# Varying a minibinder against thiosulfate sulfurtransferase

The target is a bacterial thiosulfate sulfurtransferase.

Target sequence: MPIPYDPHPQFQDYAHPEKLVSAHWLSARLGTPGLRVVESDEDSLLYDIGHIPTAVRIDWRKDLNNHTIRDYITGEDFAALMSSKGINRDDTVVIYGDKSNWWAAFTFWVFELFGHKDVRILNGGRDAWVAEERDTSFDVLDYPTTYYPHY

Starting binder sequence: HETFEEKRNKLFRETKELLQQIDSKTSEEIFETMMELAFFMINVLINDEGYDEAKEKNEKLKKLLEKKRKQ

Here is the predicted structure of the unmutated complex.
């Protein structure tokens, strides 16, 4: 079942407002089936000291590099990463991070490159969530692996 | 006449093909060019802006990868 867009007026000046959500919107929908939250930070330790409840960490260099001699990004590597993080191909993925979403934006682009249909960015990133004094979690959730087909 | 959507999709496919050539031995210049390309492509994907800049970075990345392959 598709996750509704955030209708917030601030997004309506963008060409593709469906790709942005507010912290208010996200907070109200945490735990919804089919919604996955991804934290992508420059400082990956931030996830360990408090992250948006339900969020998984994707460290673009470490997770996609996998410490192997063959480090280039393939569709197979992306699919394996999604499966290991418990992300279904039809999930709505909301990505956020530190440094004004610098690495979150990069991760967003990677999701688009490999054809994930519904990927969105949390407007204002990690800082907005913390500044609005919303709940954080220390739970490192280990979701069951999914089947994520690559095409 | 080619639409903006057609130009965007073509650039997107070309970018994906180039990224599949990047490996752990990639120079810092190639990596930095990839990050610049990502920045402009995000503007294209969210706000339909920055196509020319993204295309310029894509062409630079292509040239850097061709130089590496010849070595």
């Amino acid at each position: 079942m598709p996750i509704p867009y955030d209708p917030h007026p601030q997004f309506q000046d963008y060409a593709h407002p469906e790709k942005l959500v507010s912290a208010h919107w996200l907070s109200a929908r945490l735990g919804t089936p089919g919604l996955r939250v991804v934290e992508s930070d420059e400082d990956s330790l931030l996830y360990d000291i408090g992250h948006i409840p339900t969020a998984v960490r994707i460290d673009w260099r470490k997770d996609l590099n996998n410490h192997t001699i063959r480090d280039y990004i393939t569709g197979e590597d992306f699919a394996a990463l999604m499966s290991s993080k418990g992300i279904n191909r039809d999930d709505t993925v909301v990505i956020y991070g530190d440094k004004s979403n610098w690495w979150a934006a990069f991760t967003f682009w990677v999701f688009e490159l490999f054809g994930h249909k519904d990927v969105r960015i949390l407007n204002g990133g990690r800082d907005a969530w913390v500044a609005e004094e919303r709940d954080t979690s220390f739970d490192v959730l280990d979701y069951p692996t999914t089947y994520y087909p690559h095409y | 006449h080619e639409t903006f959507e057609e130009k965007r999709n073509k650039l997107f496919r070309e970018t994906k093909e180039l990224l599949q050539q990047i490996d752990s031995k990639t120079s810092e210049e190639i990596f930095e060019t990839m990050m610049e390309l990502a920045f402009f492509m995000i503007n294209v994907l969210i706000n339909d802006e920055g196509y020319d800049e993204a295309k310029e970075k894509n062409e630079k990345l292509k040239k850097l990868l061709e130089k590496k392959r010849k070595q």

Every structure and outcome described here is computed, and none has been measured.

## 1. Binder positions 24 and 48

Changing Ser24 to Thr and Asp48 to Thr gives a much poorer predicted binder than the starting design, which remains the template, the best design so far. Ser24 only grazes the target's Asn65 and Asp71, but Asp48 rests on target Ala15 and hydrogen-bonds to target His16. Losing that carboxylate may matter, though the mutant has no reliable pose to inspect.

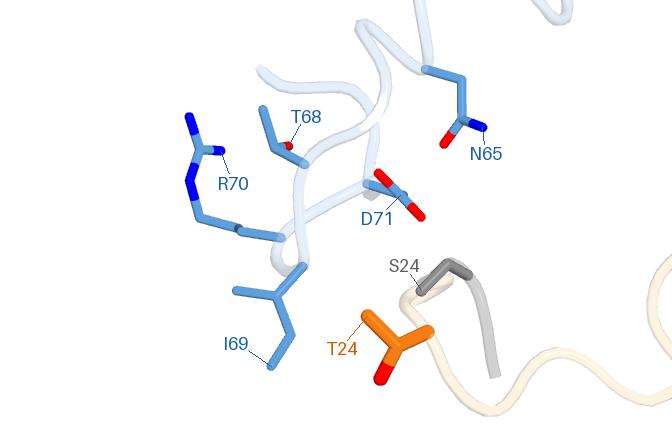
Ser24 to Thr, overlaid on the earlier pose near target Asn65 and Asp71, with the old side chain gray, the new one orange and target residues blue. Each close-up shows one of several predicted models, with close polar atoms joined by dashes; only those that persist from model to model count as bonds in the text.

## 2. Binder positions 8, 31 and 37

With Arg8 to Thr, Phe31 to Met and Leu37 to Arg, the mutant ranks worse. In the template, Arg8 brushes target His16, Phe31 lies against target Arg61 and Trp103, and Leu37 meets target Trp109. The mutant's placement is uncertain, but removing a ring and charging a hydrophobic contact could both be costly.

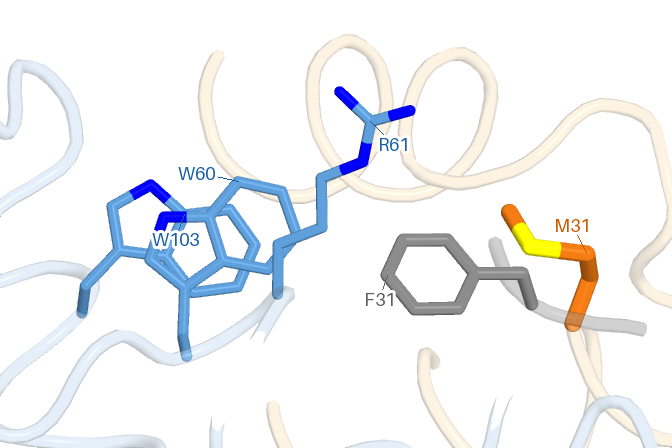
Phe31 to Met, with target Trp60, Arg61 and Trp103.

## 3. Binder positions 22 and 38

Ile22 to Phe with Ala38 to Val is predicted to destabilize the complex severely. Ile22 forms a backbone hydrogen bond with target Tyr72, while Ala38, in the second helix, nestles against target Phe106 and Trp109. No dependable pose emerges. Branched valine may crowd those rings, although the bulkier loop residue could also be responsible.

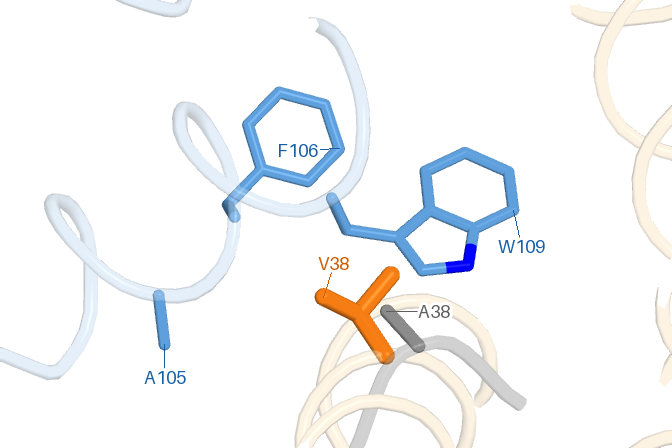
Ala38 to Val, with target Ala105, Phe106 and Trp109.

## 4. Binder positions 20 and 39

The mutant carrying Gln20 to Asn and Phe39 to Tyr comes out behind in the prediction. Gln20 lightly touches target Tyr72 and Ile73, and Phe39 leans on target Trp102. One change shortens a polar side chain and the other adds a hydroxyl to an aromatic contact. Without a trustworthy pose, their effects cannot be separated.

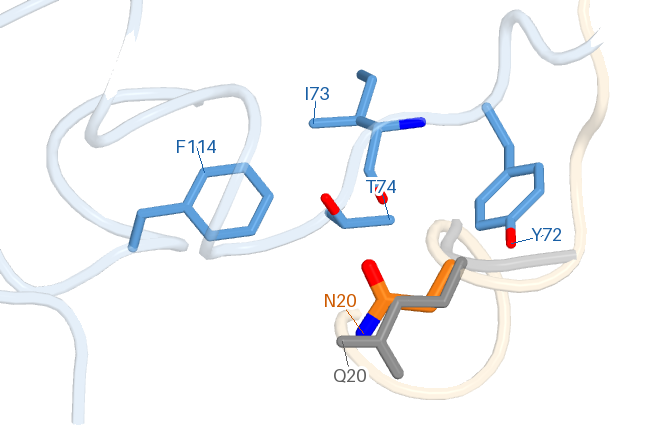
Gln20 to Asn, overlaid on the earlier pose, with target Tyr72, Ile73, Thr74 and Phe114.

## 5. Binder positions 38 and 48

Ala38 to Leu together with Asp48 to Ser ranks far worse, and its binding mode is unresolved. Leucine needs much more room than alanine beside target Phe106 and Trp109, and serine may not reproduce aspartate's hydrogen bond to target His16. Either could account for the result.

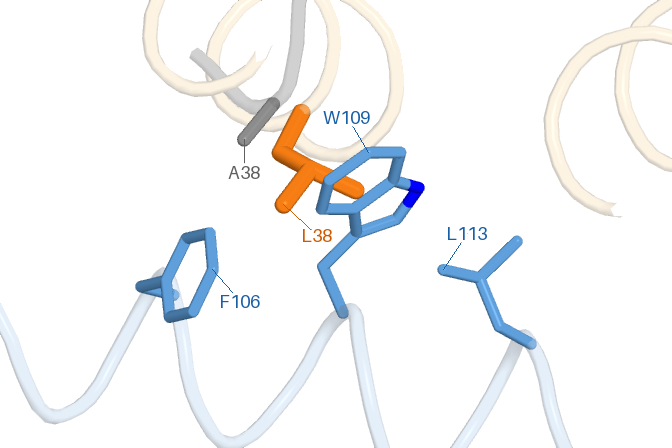
Ala38 to Leu, overlaid on the earlier pose, with target Phe106, Trp109 and Leu113.

## 6. Binder positions 20, 41 and 45

Combining Gln20 to Asn, Met41 to Ala and Leu45 to Trp yields a far poorer predicted binder. Gln20 is peripheral here, whereas Met41 covers target Trp109 and Leu45 fits against target Phe108 and Glu112. The mutant cannot be placed with confidence; alanine may leave a gap while tryptophan overfills the site one turn away.

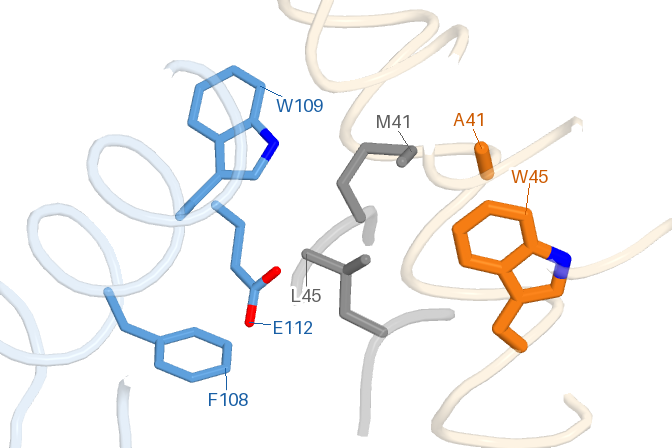
Leu45 to Trp and Met41 to Ala, overlaid on the earlier pose, with target Phe108, Trp109 and Glu112.

## 7. Binder positions 12 and 39

Phe12 to Ala plus Phe39 to Tyr is predicted to destabilize the complex. Phe12 extends from the first helix to target Glu112 and Leu113, a reach that a methyl group probably cannot match. Since the pose is doubtful and the contact with target Trp102 at position 39 is also altered, the cause stays open.

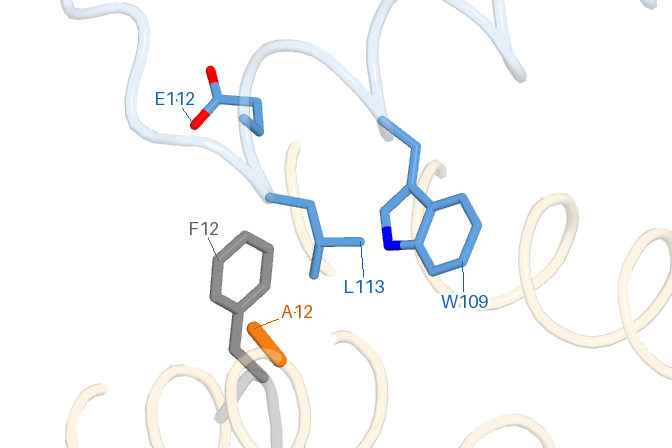
Phe12 to Ala, with target Trp109, Glu112 and Leu113.

## 8. Binder positions 8 and 15

With Arg8 to Lys and Thr15 to Ser, the mutant comes out ahead in the prediction and becomes the template. Lys8 skims target His16 as arginine did, and Ser15 keeps threonine's contact with target Trp109. Elsewhere, binder Ile42 gains a contact with target Ile121. Shedding a methyl group might let the helices settle differently, but these contacts do not clearly explain the gain.

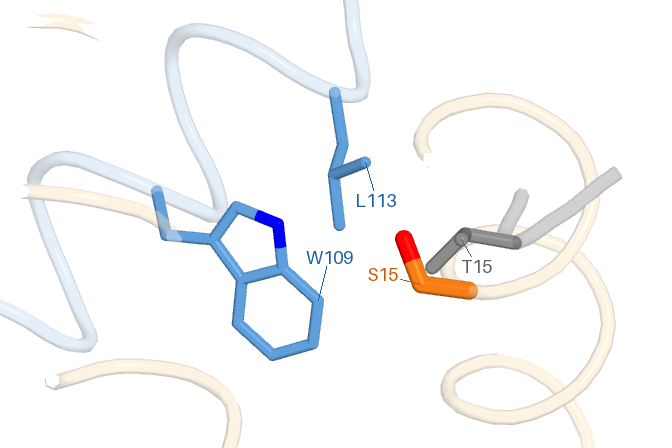
Thr15 to Ser, with target Trp109 and Leu113.

## 9. Binder positions 31 and 48

Phe31 to Met and Asp48 to His together rank far worse than the new template, leaving no credible pose. Phe31 now only brushes target Arg61, while Asp48 still engages target Ala15 and His16. That makes the aspartate the likelier source of the loss, although it has never been changed alone.

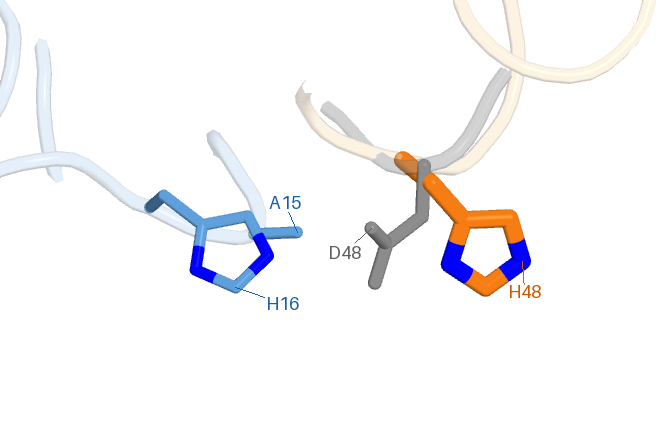
Asp48 to His, overlaid on the earlier pose, with target Ala15 and His16.

## 10. Binder position 34

Met34 to Ala, on its own, makes a poorer predicted binder. Methionine lies against target Phe106, whereas alanine has no consistent contact with the target. The long, flexible hydrophobic side chain appears to span a distance that a methyl group cannot.

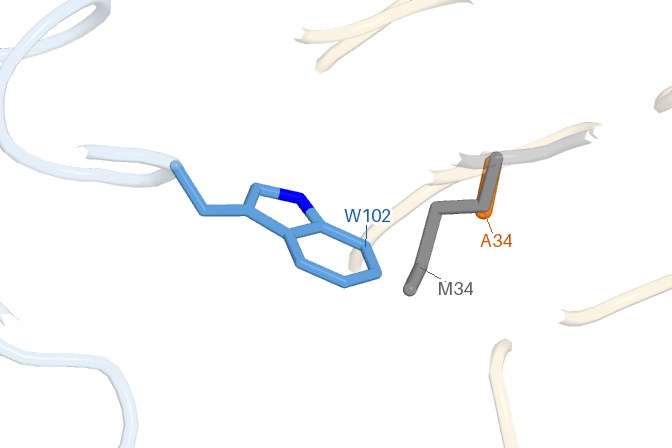
Met34 to Ala, with the old binder overlaid on the new pose and target Trp102 shown.

## 11. Binder positions 24 and 41

The pairing of Ser24 to Gly and Met41 to Leu falls far behind in the prediction. Ser24 now sits against target Asn65, but glycine makes no lasting contact. Leu41 still meets target Trp109, yet binder Phe12 loses target Glu112 and Leu113, and binder Ile46 loses target Phe108. A more flexible loop or the branched leucine may disturb packing well beyond the changed site.

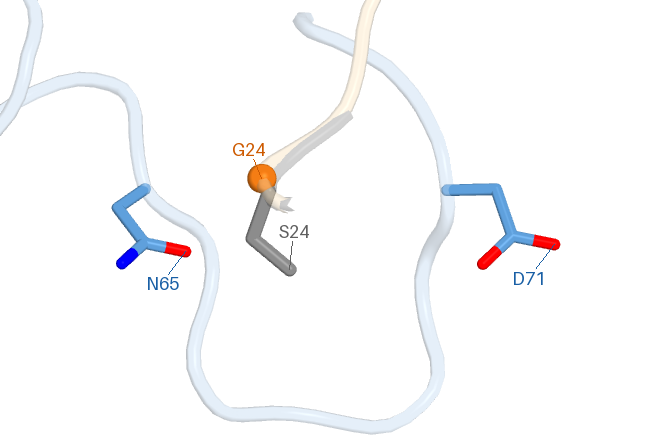
Ser24 to Gly, with target Asn65 and Asp71.

## 12. Binder positions 19, 37 and 38

Leu19 to Pro, Leu37 to Phe and Ala38 to Val are predicted to destabilize the complex greatly. The pose shifts, and position 19 trades target Ile73 and Phe106 for Trp109. Phe37 retains target Trp109, Phe12 gains it, and Val38 adds target Ala105 to alanine's contacts. However, binder Lys16 loses target Leu113 and Phe114, and binder Ile42 loses target Ile121.

Proline may distort the first helix, and the larger side chains may displace the second. New contacts need not mean a better fit.

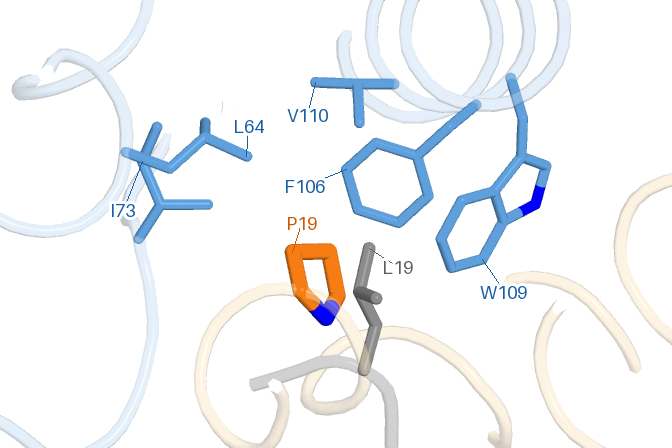
Leu19 to Pro, with the old binder overlaid on the new pose, near target Ile73, Phe106 and Trp109.

## 13. Binder position 36

The single change Glu36 to Phe ranks far worse. Glutamate scarcely reaches target Trp102, and the mutant has no reliable pose, so contacts do not explain the size of the loss. This position may need to stay polar despite the aromatic ring nearby.

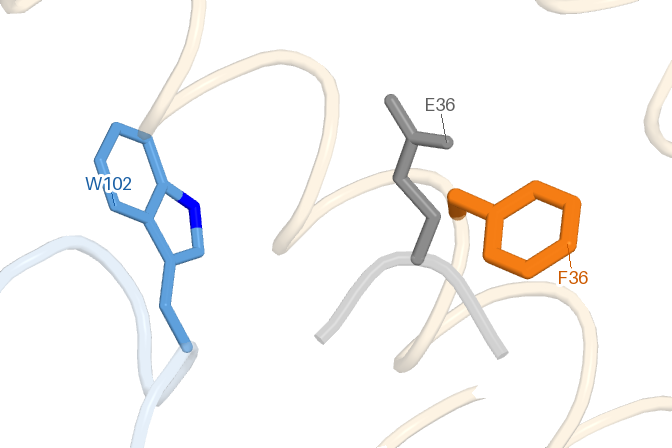
Glu36 to Phe, with target Trp102.

## 14. Binder position 24

Ser24 to Leu is predicted to stabilize the complex, and this mutant becomes the template. Where serine touched target Asn65, leucine lies against target Trp60, Arg61, Asp71 and Ile73. Its backbone also hydrogen-bonds to target Arg61 and to the backbone of target Asp71. Binder Lys25 gains a salt bridge with that aspartate, and binder Gln20 reaches target Thr74 and Phe114.

Leucine seems to fill a partly hydrophobic site, seating the loop so that nearby polar groups can pair up.

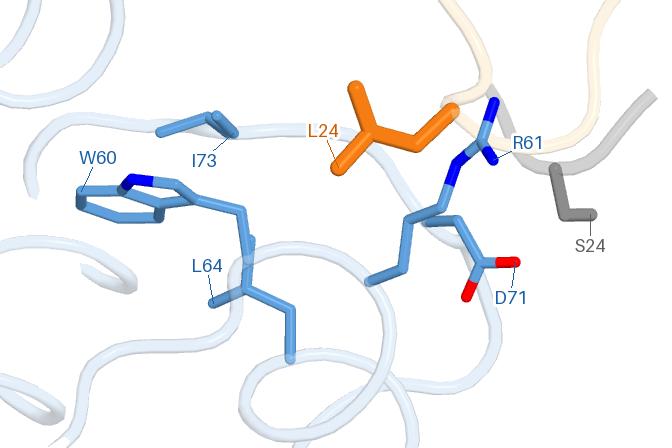
Ser24 to Leu, with the old binder overlaid on the new pose, among target Trp60, Arg61, Leu64, Asp71 and Ile73.

## 15. Binder positions 20, 24 and 45

Gln20 to Leu, Leu24 to Ala and Leu45 to Tyr produce a much poorer predicted binder, whose placement is uncertain. Alanine probably gives up the loop's grip around target Trp60 and Ile73. The other changes may contribute by removing an amide beside target Thr74 and crowding target Phe108 and Glu112.

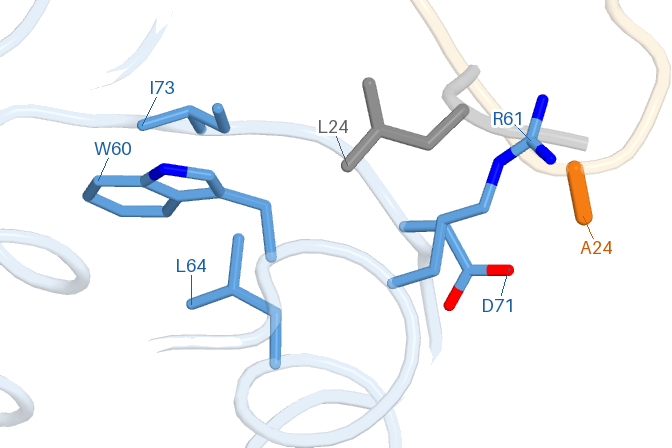
Leu24 to Ala, overlaid on the earlier pose, with target Trp60, Arg61, Asp71 and Ile73.

## 16. Binder positions 13, 26 and 42

The mutant with Arg13 to Lys, Thr26 to Ser and Ile42 to Phe ranks better and takes over as the template. Positions 13 and 26 make no persistent target contact before or after. Ile42 was meeting target Ala105 and Phe108, and phenylalanine keeps both while reaching target Ile121. Binder Lys16 gains a hydrogen bond to the backbone of target Leu113, and binder Leu45 adds target Trp109.

Fuller hydrophobic packing by the ring is a plausible explanation, though no mutant isolates it.

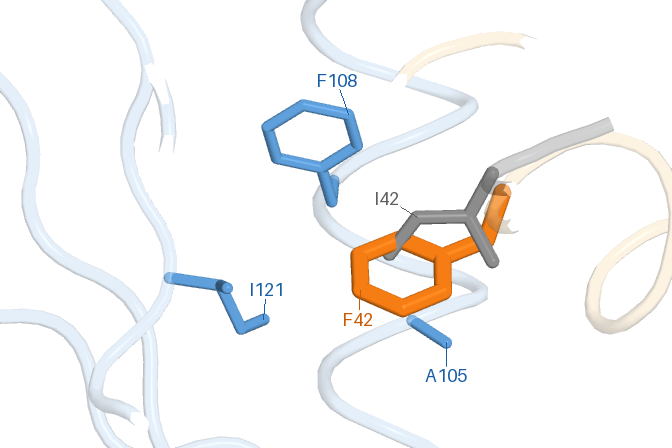
Ile42 to Phe, with target Ala105, Phe108 and Ile121.

## 17. Binder position 20

Tested alone, Gln20 to Asn comes out behind in the prediction. Glutamine rests on target Phe114, while the shorter asparagine merely grazes target Tyr72 and Ile73. Binder Met34 gains target Trp103, but Leu19 loses target Leu113, and Leu24 loses both backbone hydrogen bonds. Glutamine's extra methylene may therefore help position the neighboring loop.

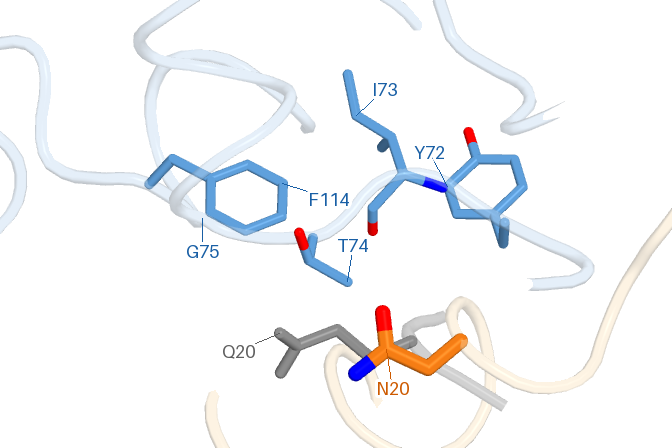
Gln20 to Asn, with target Tyr72, Ile73, Thr74 and Phe114.

## 18. Binder positions 16, 19 and 46

Lys16 to Leu, Leu19 to Phe and Ile46 to Ala rank far worse, with no convincing pose, so the template stands. Leucine cannot make lysine's side-chain hydrogen bond to target Leu113, and phenylalanine may crowd target Phe106, Trp109 and Leu113. Alanine would cover much less of target Tyr14, Lys19, Leu20 and Phe108 than isoleucine does. All three could contribute.

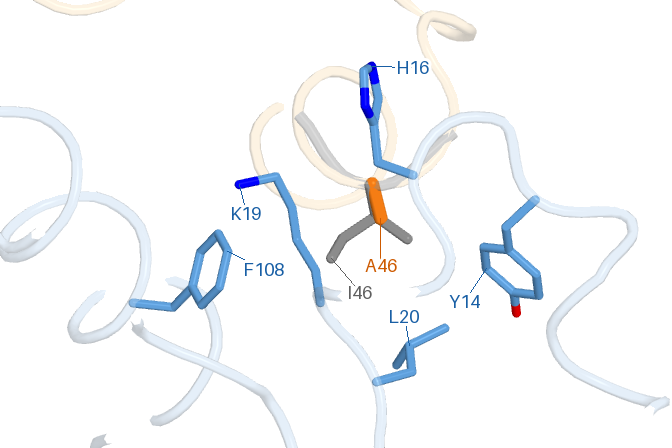
Ile46 to Ala, with target Tyr14, His16, Lys19, Leu20 and Phe108.

## The final design

The best design is mutant 16, which ranks far better than the start and has a confidently predicted interface. It carries Arg8 to Lys, Arg13 to Lys, Thr15 to Ser, Ser24 to Leu, Thr26 to Ser and Ile42 to Phe.

Final binder sequence: HETFEEKKNKLFKESKELLQQIDLKSSEEIFETMMELAFFMFNVLINDEGYDEAKEKNEKLKKLLEKKRKQ

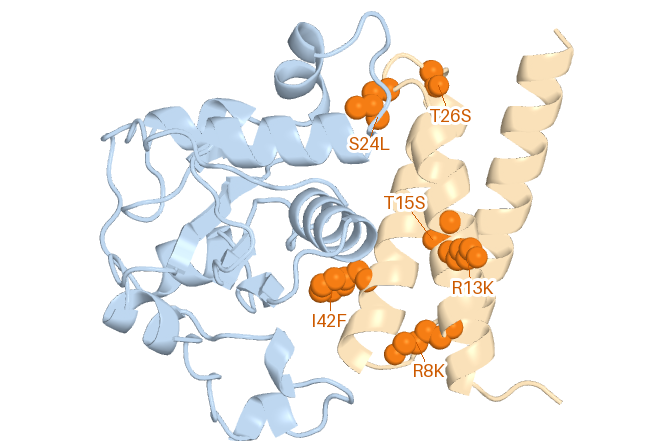
The whole final complex, with the target pale blue, the binder pale orange and side chains that differ from the start as orange spheres.

## What this target wants from a binder

The predictions favor close hydrophobic packing along the target helix from Trp102 to Phe114. Binder Phe12, Leu19, Phe31, Met34, Met35, Leu37, Phe39, Met41 and Leu45 cover this surface, with small residues at 15 and 38 against target Trp109. Of these contacts, only Met34 is tested alone, and it does better than alanine. Binder position 42 accepts an aromatic ring reaching target Ile121.

On one flank, the predictions favor leucine at binder position 24 beside target Trp60 and Ile73, supported by Gln20, with Lys25 pairing with target Asp71 and Lys16 bonding to the backbone of target Leu113. On the other, Ile46, Asn47 and Asp48 supply packing and hydrogen bonds around target Tyr14, Ala15 and His16.

The clearest things to avoid in the binder are shortening Gln20 or Met34 and placing phenylalanine at 36. With less certainty, because these changes come only in combinations, the predictions also disfavor enlarging Ala38, placing aromatics at 45, putting proline at 19 and replacing Asp48.